Q: The target is the Death-on-curing protein from Pseudomonadota, or possibly one domain of it: MPRDYLTVADVLGMHIVLMQRYGGAGGVRDPGALEAALFRPQTGYYADIIAEAAALLESLAINHPFVDGNKRIAFAAADVFLRINGWCLKRPSMVIHKEMLQLFETGTFDIAHIEPWLREFAMTQE

The starting binder is a nanobody, numbered sequentially along its chain: EVQLVESGGGLVQAGGSLRLSCVASGIISSNNYMAWYRQPPGNERDWVATIYGDIKNYADSVKGRFTVSRDNAKNTLYLQMNSLEPEDTATYYCWDANRGIWGQGTLVTVSS

A: All structures and outcomes here come from a structure prediction model, and none has been tested experimentally.

Q: What does Y33F, in the binder's CDR1, do?

A: The modelled interaction gets much weaker. Y33 rests against the target's L12, I16 and V28, whereas the F33 design has no reliable placement on the target. Phenylalanine lacks only the hydroxyl, so that group seems to matter, though the contacts don't show why.

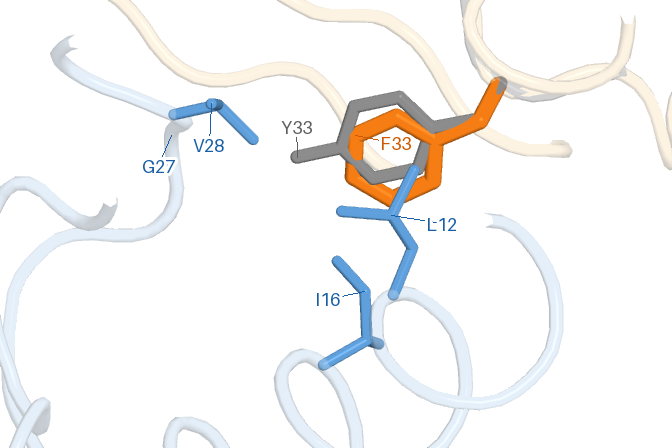
Y33F overlaid on the earlier design's pose near the target's L12, I16, G27 and V28, with the old side chain gray, the new one orange and target residues blue. Each close-up shows one of several predicted models, with close polar atoms joined by dashes; a bond that most other predictions lack is treated as absent in the text.

Q: And I55L, in CDR2?

A: It scores far below the starting design. The binder's I55 lies against the target's I16, and with leucine the model cannot settle on a complex. Both side chains are hydrophobic and equal in size, so the difference may lie in where they branch.

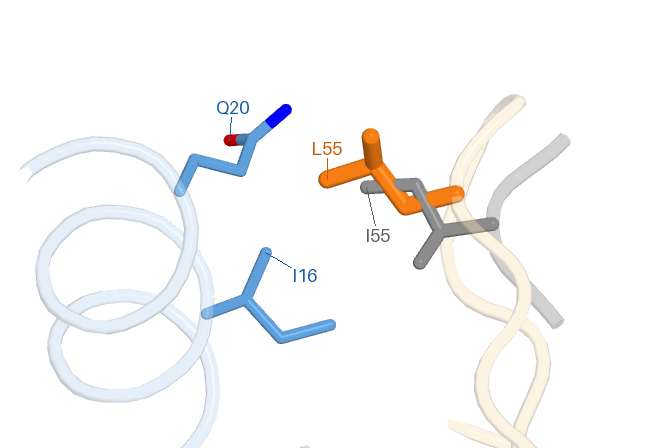
I55L with the target's I16 and Q20.

Q: What about N57Q/W95N, in CDR2 and CDR3?

A: The pair is predicted to be very damaging. The binder's N57 meets the target's G26, and its W95 covers the target's V28 and P31; afterwards the binding arrangement is uncertain. Trading a broad ring for a small amide plausibly removes hydrophobic packing, but either substitution could be responsible.

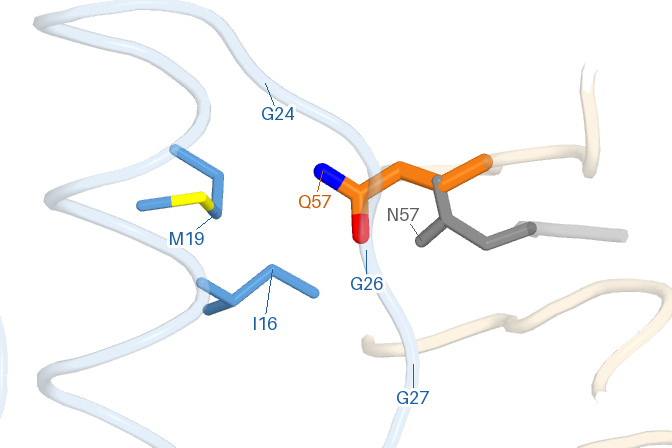
N57Q with the target's I16, M19, G24, G26 and G27.

Q: How does G100D, in CDR3, fare?

A: The modelled interaction becomes far weaker. The binder's G100 just grazes the target's E35, and the aspartate design finds no convincing pose. A negative charge next to that glutamate would probably be repelled.

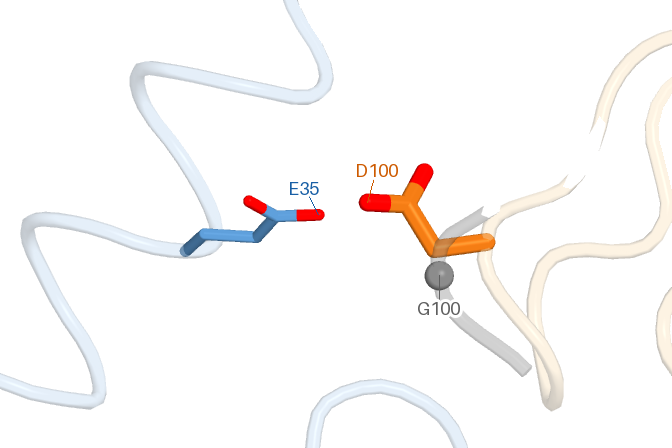
G100D beside the target's E35.

Q: What happens with Y33D?

A: This design falls far below the start, with no dependable pose. The tyrosine's partners on the target, L12, I16 and V28, are all hydrophobic, and a short, charged aspartate is likely a poor substitute against them.

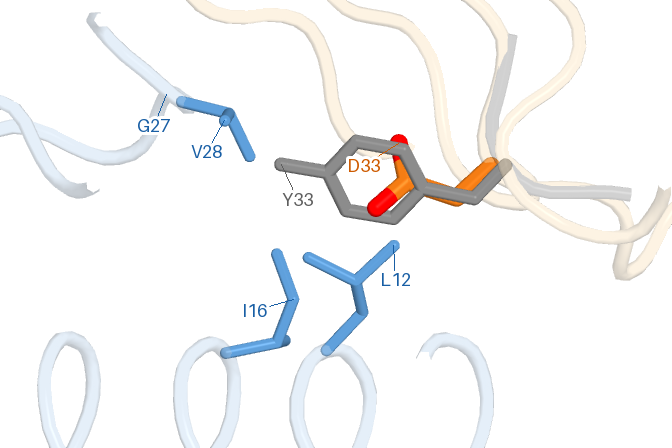
Y33D overlaid on the earlier pose, with the target's L12, I16, G27 and V28.

Q: And W95F/N98L, both in CDR3?

A: Together they are predicted to do serious damage. The binder's W95 packing on the target's V28 and P31, and N98's light touch on the target's A9, give way to an unresolved interface. The smaller ring may cover too little, or leucine may suit the loop poorly; the pair doesn't separate these.

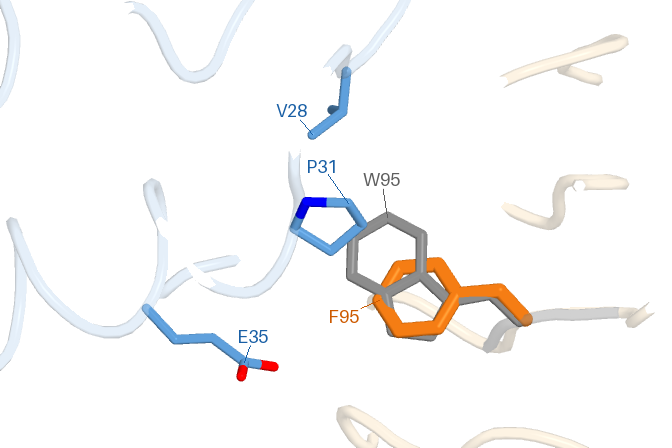
W95F overlaid on the earlier pose, with the target's V28, P31 and E35.

Q: How about Y52R/N98S, in CDR2 and CDR3?

A: The modelled interaction weakens sharply. The binder's Y52 leans on the target's I16 and its N98 brushes the target's A9, but the new design cannot be placed with confidence. A flexible, charged arginine may replace the ring badly, though the serine could also contribute.

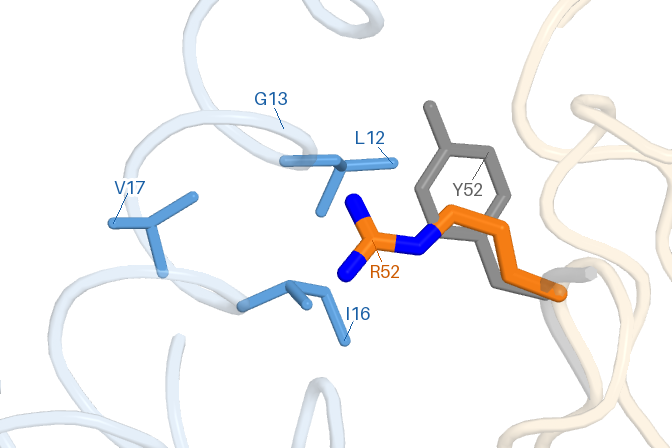
Y52R overlaid on the earlier pose, with the target's L12, G13, I16 and V17.

Q: What does Y52L do on its own?

A: It scores far below the start, and its pose is unreliable. Leucine is hydrophobic, like the target's I16 that the tyrosine contacts, so that property alone appears insufficient. The ring's flat face or reach may be needed.

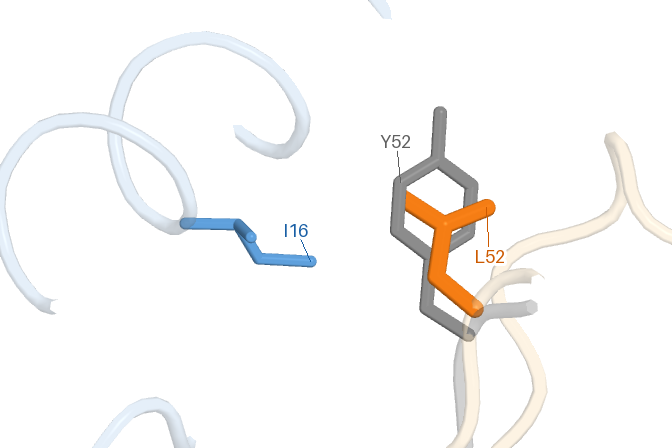
Y52L next to the target's I16.

Q: And Y33E?

A: It is predicted to be highly damaging, leaving no well-defined complex. Glutamate reaches farther than aspartate, but would still put a charge where the ring meets the target's L12, I16 and V28.

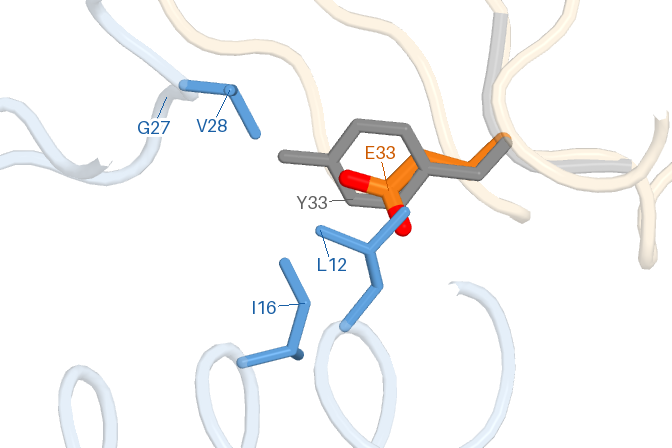
Y33E overlaid on the earlier pose, with the target's L12, I16, G27 and V28.

Q: What about Y33M?

A: The modelled interaction is much weaker, with no trustworthy pose. Methionine is chemically compatible with the target's L12, I16 and V28, yet cannot stand in for tyrosine. Taken with the phenylalanine and the two acids, this suggests the site wants ring and hydroxyl together.

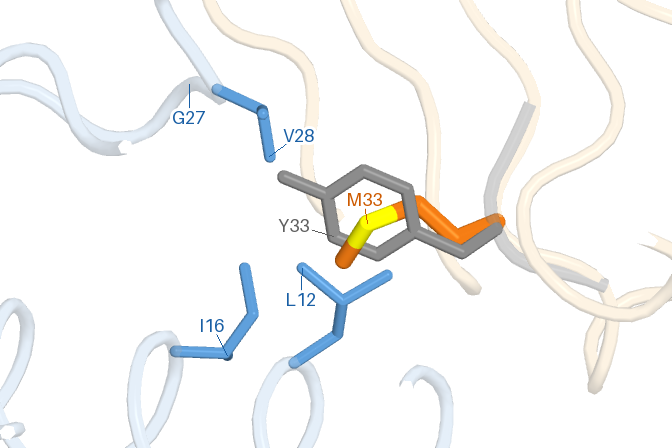
Y33M overlaid on the earlier pose, with the target's L12, I16, G27 and V28.

Q: How does T50G, in CDR2, turn out?

A: It scores far below the start. The binder's T50 only skims the target's G27, yet with glycine the placement becomes uncertain. So light a contact hardly explains this; perhaps a side chain here supports the binder's own surface.

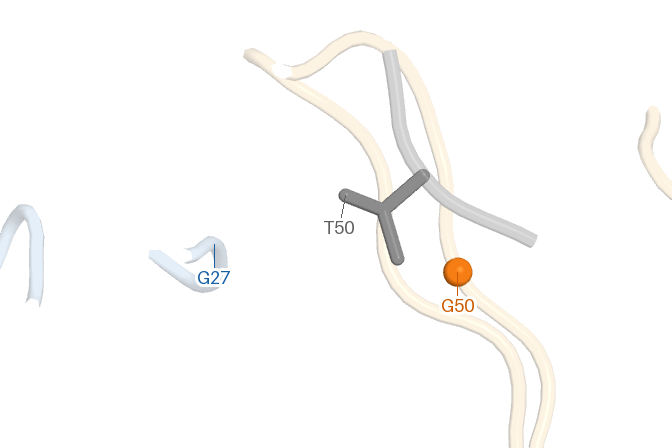
T50G near the target's G27.

Q: And T50N?

A: The modelled interaction gets stronger, making this the best design so far, and N50 is carried forward. Where threonine skims only the target's G27, asparagine lightly touches both G26 and G27. A small amide may suit the exposed backbone of this glycine loop, although no hydrogen bond from it shows up in this design.

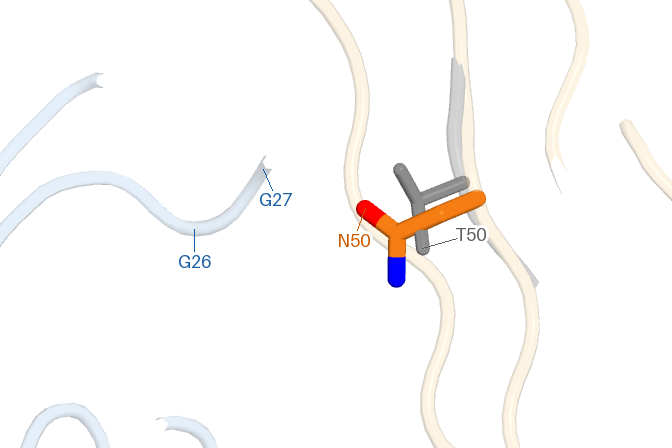
T50N with the target's G26 and G27.

Q: What does adding N57S/G100T do?

A: The pair is predicted to be advantageous, and both substitutions stay. The binder's S57 touches the target's G26 more lightly than asparagine does, while T100 packs against the target's V8 and E35, where glycine only grazes E35. Unlike aspartate, threonine is uncharged and offers a methyl group to the valine. That could explain the gain, but neither substitution is tried alone.

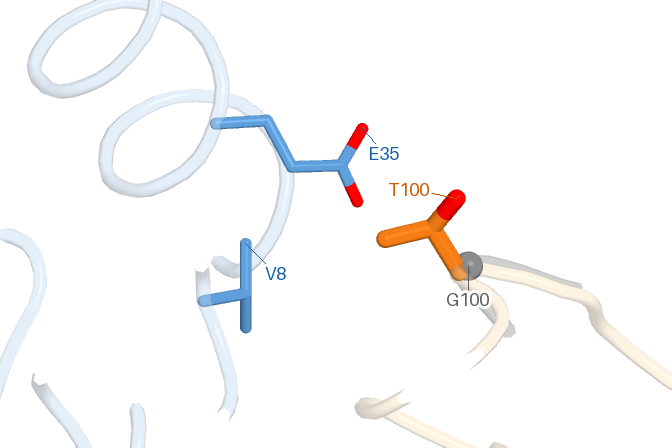
G100T with the target's V8 and E35.

Q: What about I55Y/W95R?

A: It scores far below the best design so far. There, the binder's I55 meets the target's I16, and W95 spans the target's V8, L12, V28 and P31; the new design has no credible pose. Arginine would bring charge into a hydrophobic patch, though the bulkier tyrosine may share the blame.

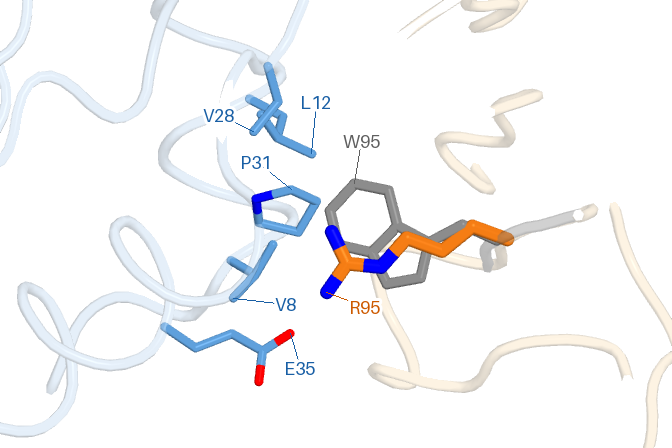
W95R overlaid on the earlier pose, with the target's V8, L12, V28, P31 and E35.

Q: And K56T, in CDR2?

A: It is predicted to be tolerated, scoring about level with the best design so far, which keeps its lysine. Neither side chain makes a consistent contact with the target, which probably explains why losing the charge matters little.

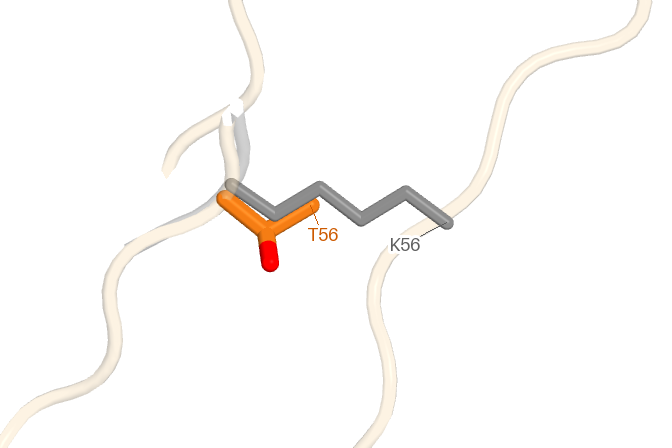
K56T, with no target residue close enough to be drawn.

Q: What happens with A97G, in CDR3?

A: This scores above the best design so far and takes its place. Alanine lightly touches the target's V8 and L12, and glycine brushes A9 as well. Elsewhere, the binder's Y33 regains packing on the target's V28 and I55 gains the target's Q20, while W95 gives up the target's V8 and V28. Removing the methyl may let the loop sit closer and the interface resettle.

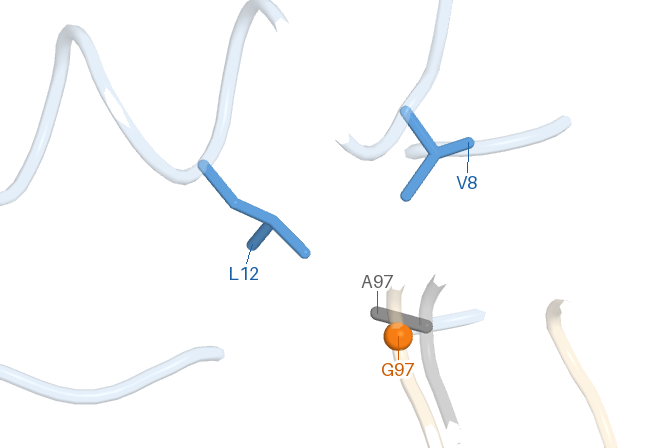
A97G with the target's V8 and L12.

Q: How does I55F/S57A fare?

A: The modelled interaction gets weaker, so the pair is dropped. The binder's F55 still meets the target's I16 and Q20, and A57 still meets the target's G26. The binder's N50 gains a hydrogen bond to the target's G27 backbone, but Y52 loses its packing on the target's G13. The larger ring may nudge CDR2, or the serine hydroxyl may be missed; the contacts don't decide it.

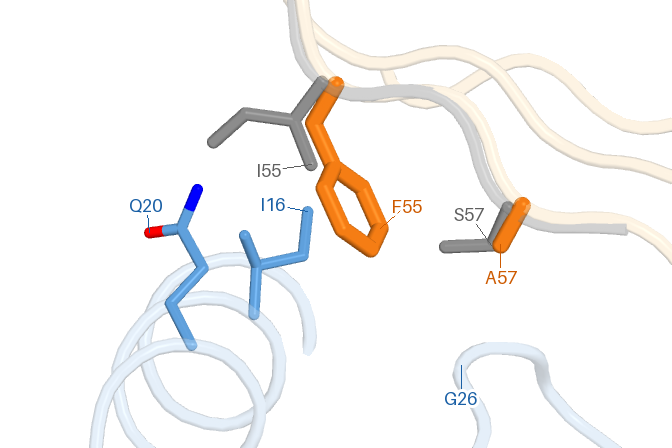
I55F/S57A with the target's I16, Q20 and G26.

Q: And G97N?

A: It is predicted to be severely damaging and is not kept. Asparagine presses on the target's L12, replacing glycine's light touches on V8, A9 and L12. The binder's N98 loses the target's A9 and T100 loses the target's V8 and E35, although N50 gains the hydrogen bond to the target's G27 backbone. A larger side chain seems to push CDR3 away, consistent with glycine scoring above alanine.

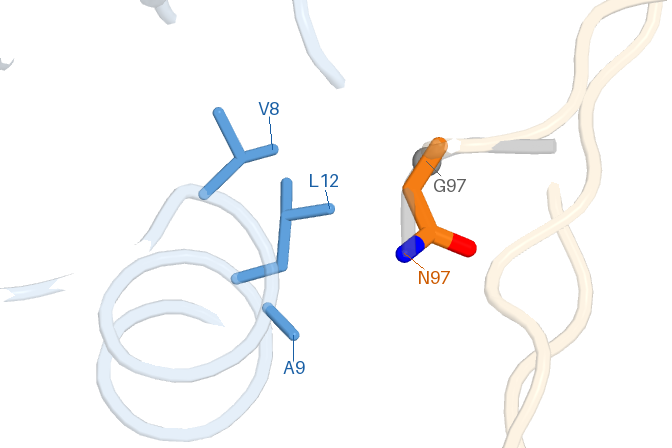
G97N with the target's V8, A9 and L12.

Q: Which design is best overall?

A: The one carrying T50N/N57S/A97G/G100T, which scores far above the start and has a confidently predicted interface: EVQLVESGGGLVQAGGSLRLSCVASGIISSNNYMAWYRQPPGNERDWVANIYGDIKSYADSVKGRFTVSRDNAKNTLYLQMNSLEPEDTATYYCWDGNRTIWGQGTLVTVSS

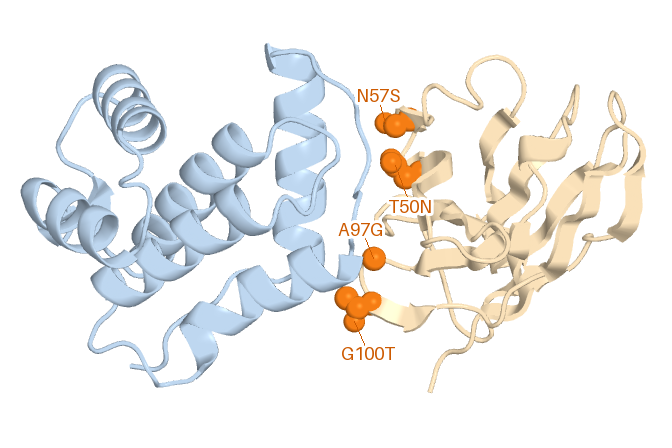
The whole final complex, with the target pale blue, the binder pale orange and side chains that differ from the start as orange spheres.

Q: What does this target want from a binder?

A: The predictions favor aromatic and branched side chains against its hydrophobic helical surface. The binder's Y33 covers the target's L12, I16 and V28, Y52 covers G13 and I16, and I55 meets I16 and Q20. The binder's W95 lies on the target's L12 and P31. Every design replacing one of these four scores lower, though W95 is only ever changed alongside another residue.

The binder's framework contributes too, although no substitution probes it. Its Y37 hydrogen-bonds to the target's V28 backbone and joins W102 against the target's P31, while W47 rests on the target's G26, G27 and V67.

Around this core, the predictions favor small, uncharged binder residues: asparagine at 50 by the target's glycine loop, glycine at 97 and, as a pair, serine at 57 with threonine at 100, the latter against the target's V8 and E35. They disfavor an acid facing that glutamate, bulk at binder position 97, removing the side chain at 50, and even conservative substitutions such as Y33F and I55L.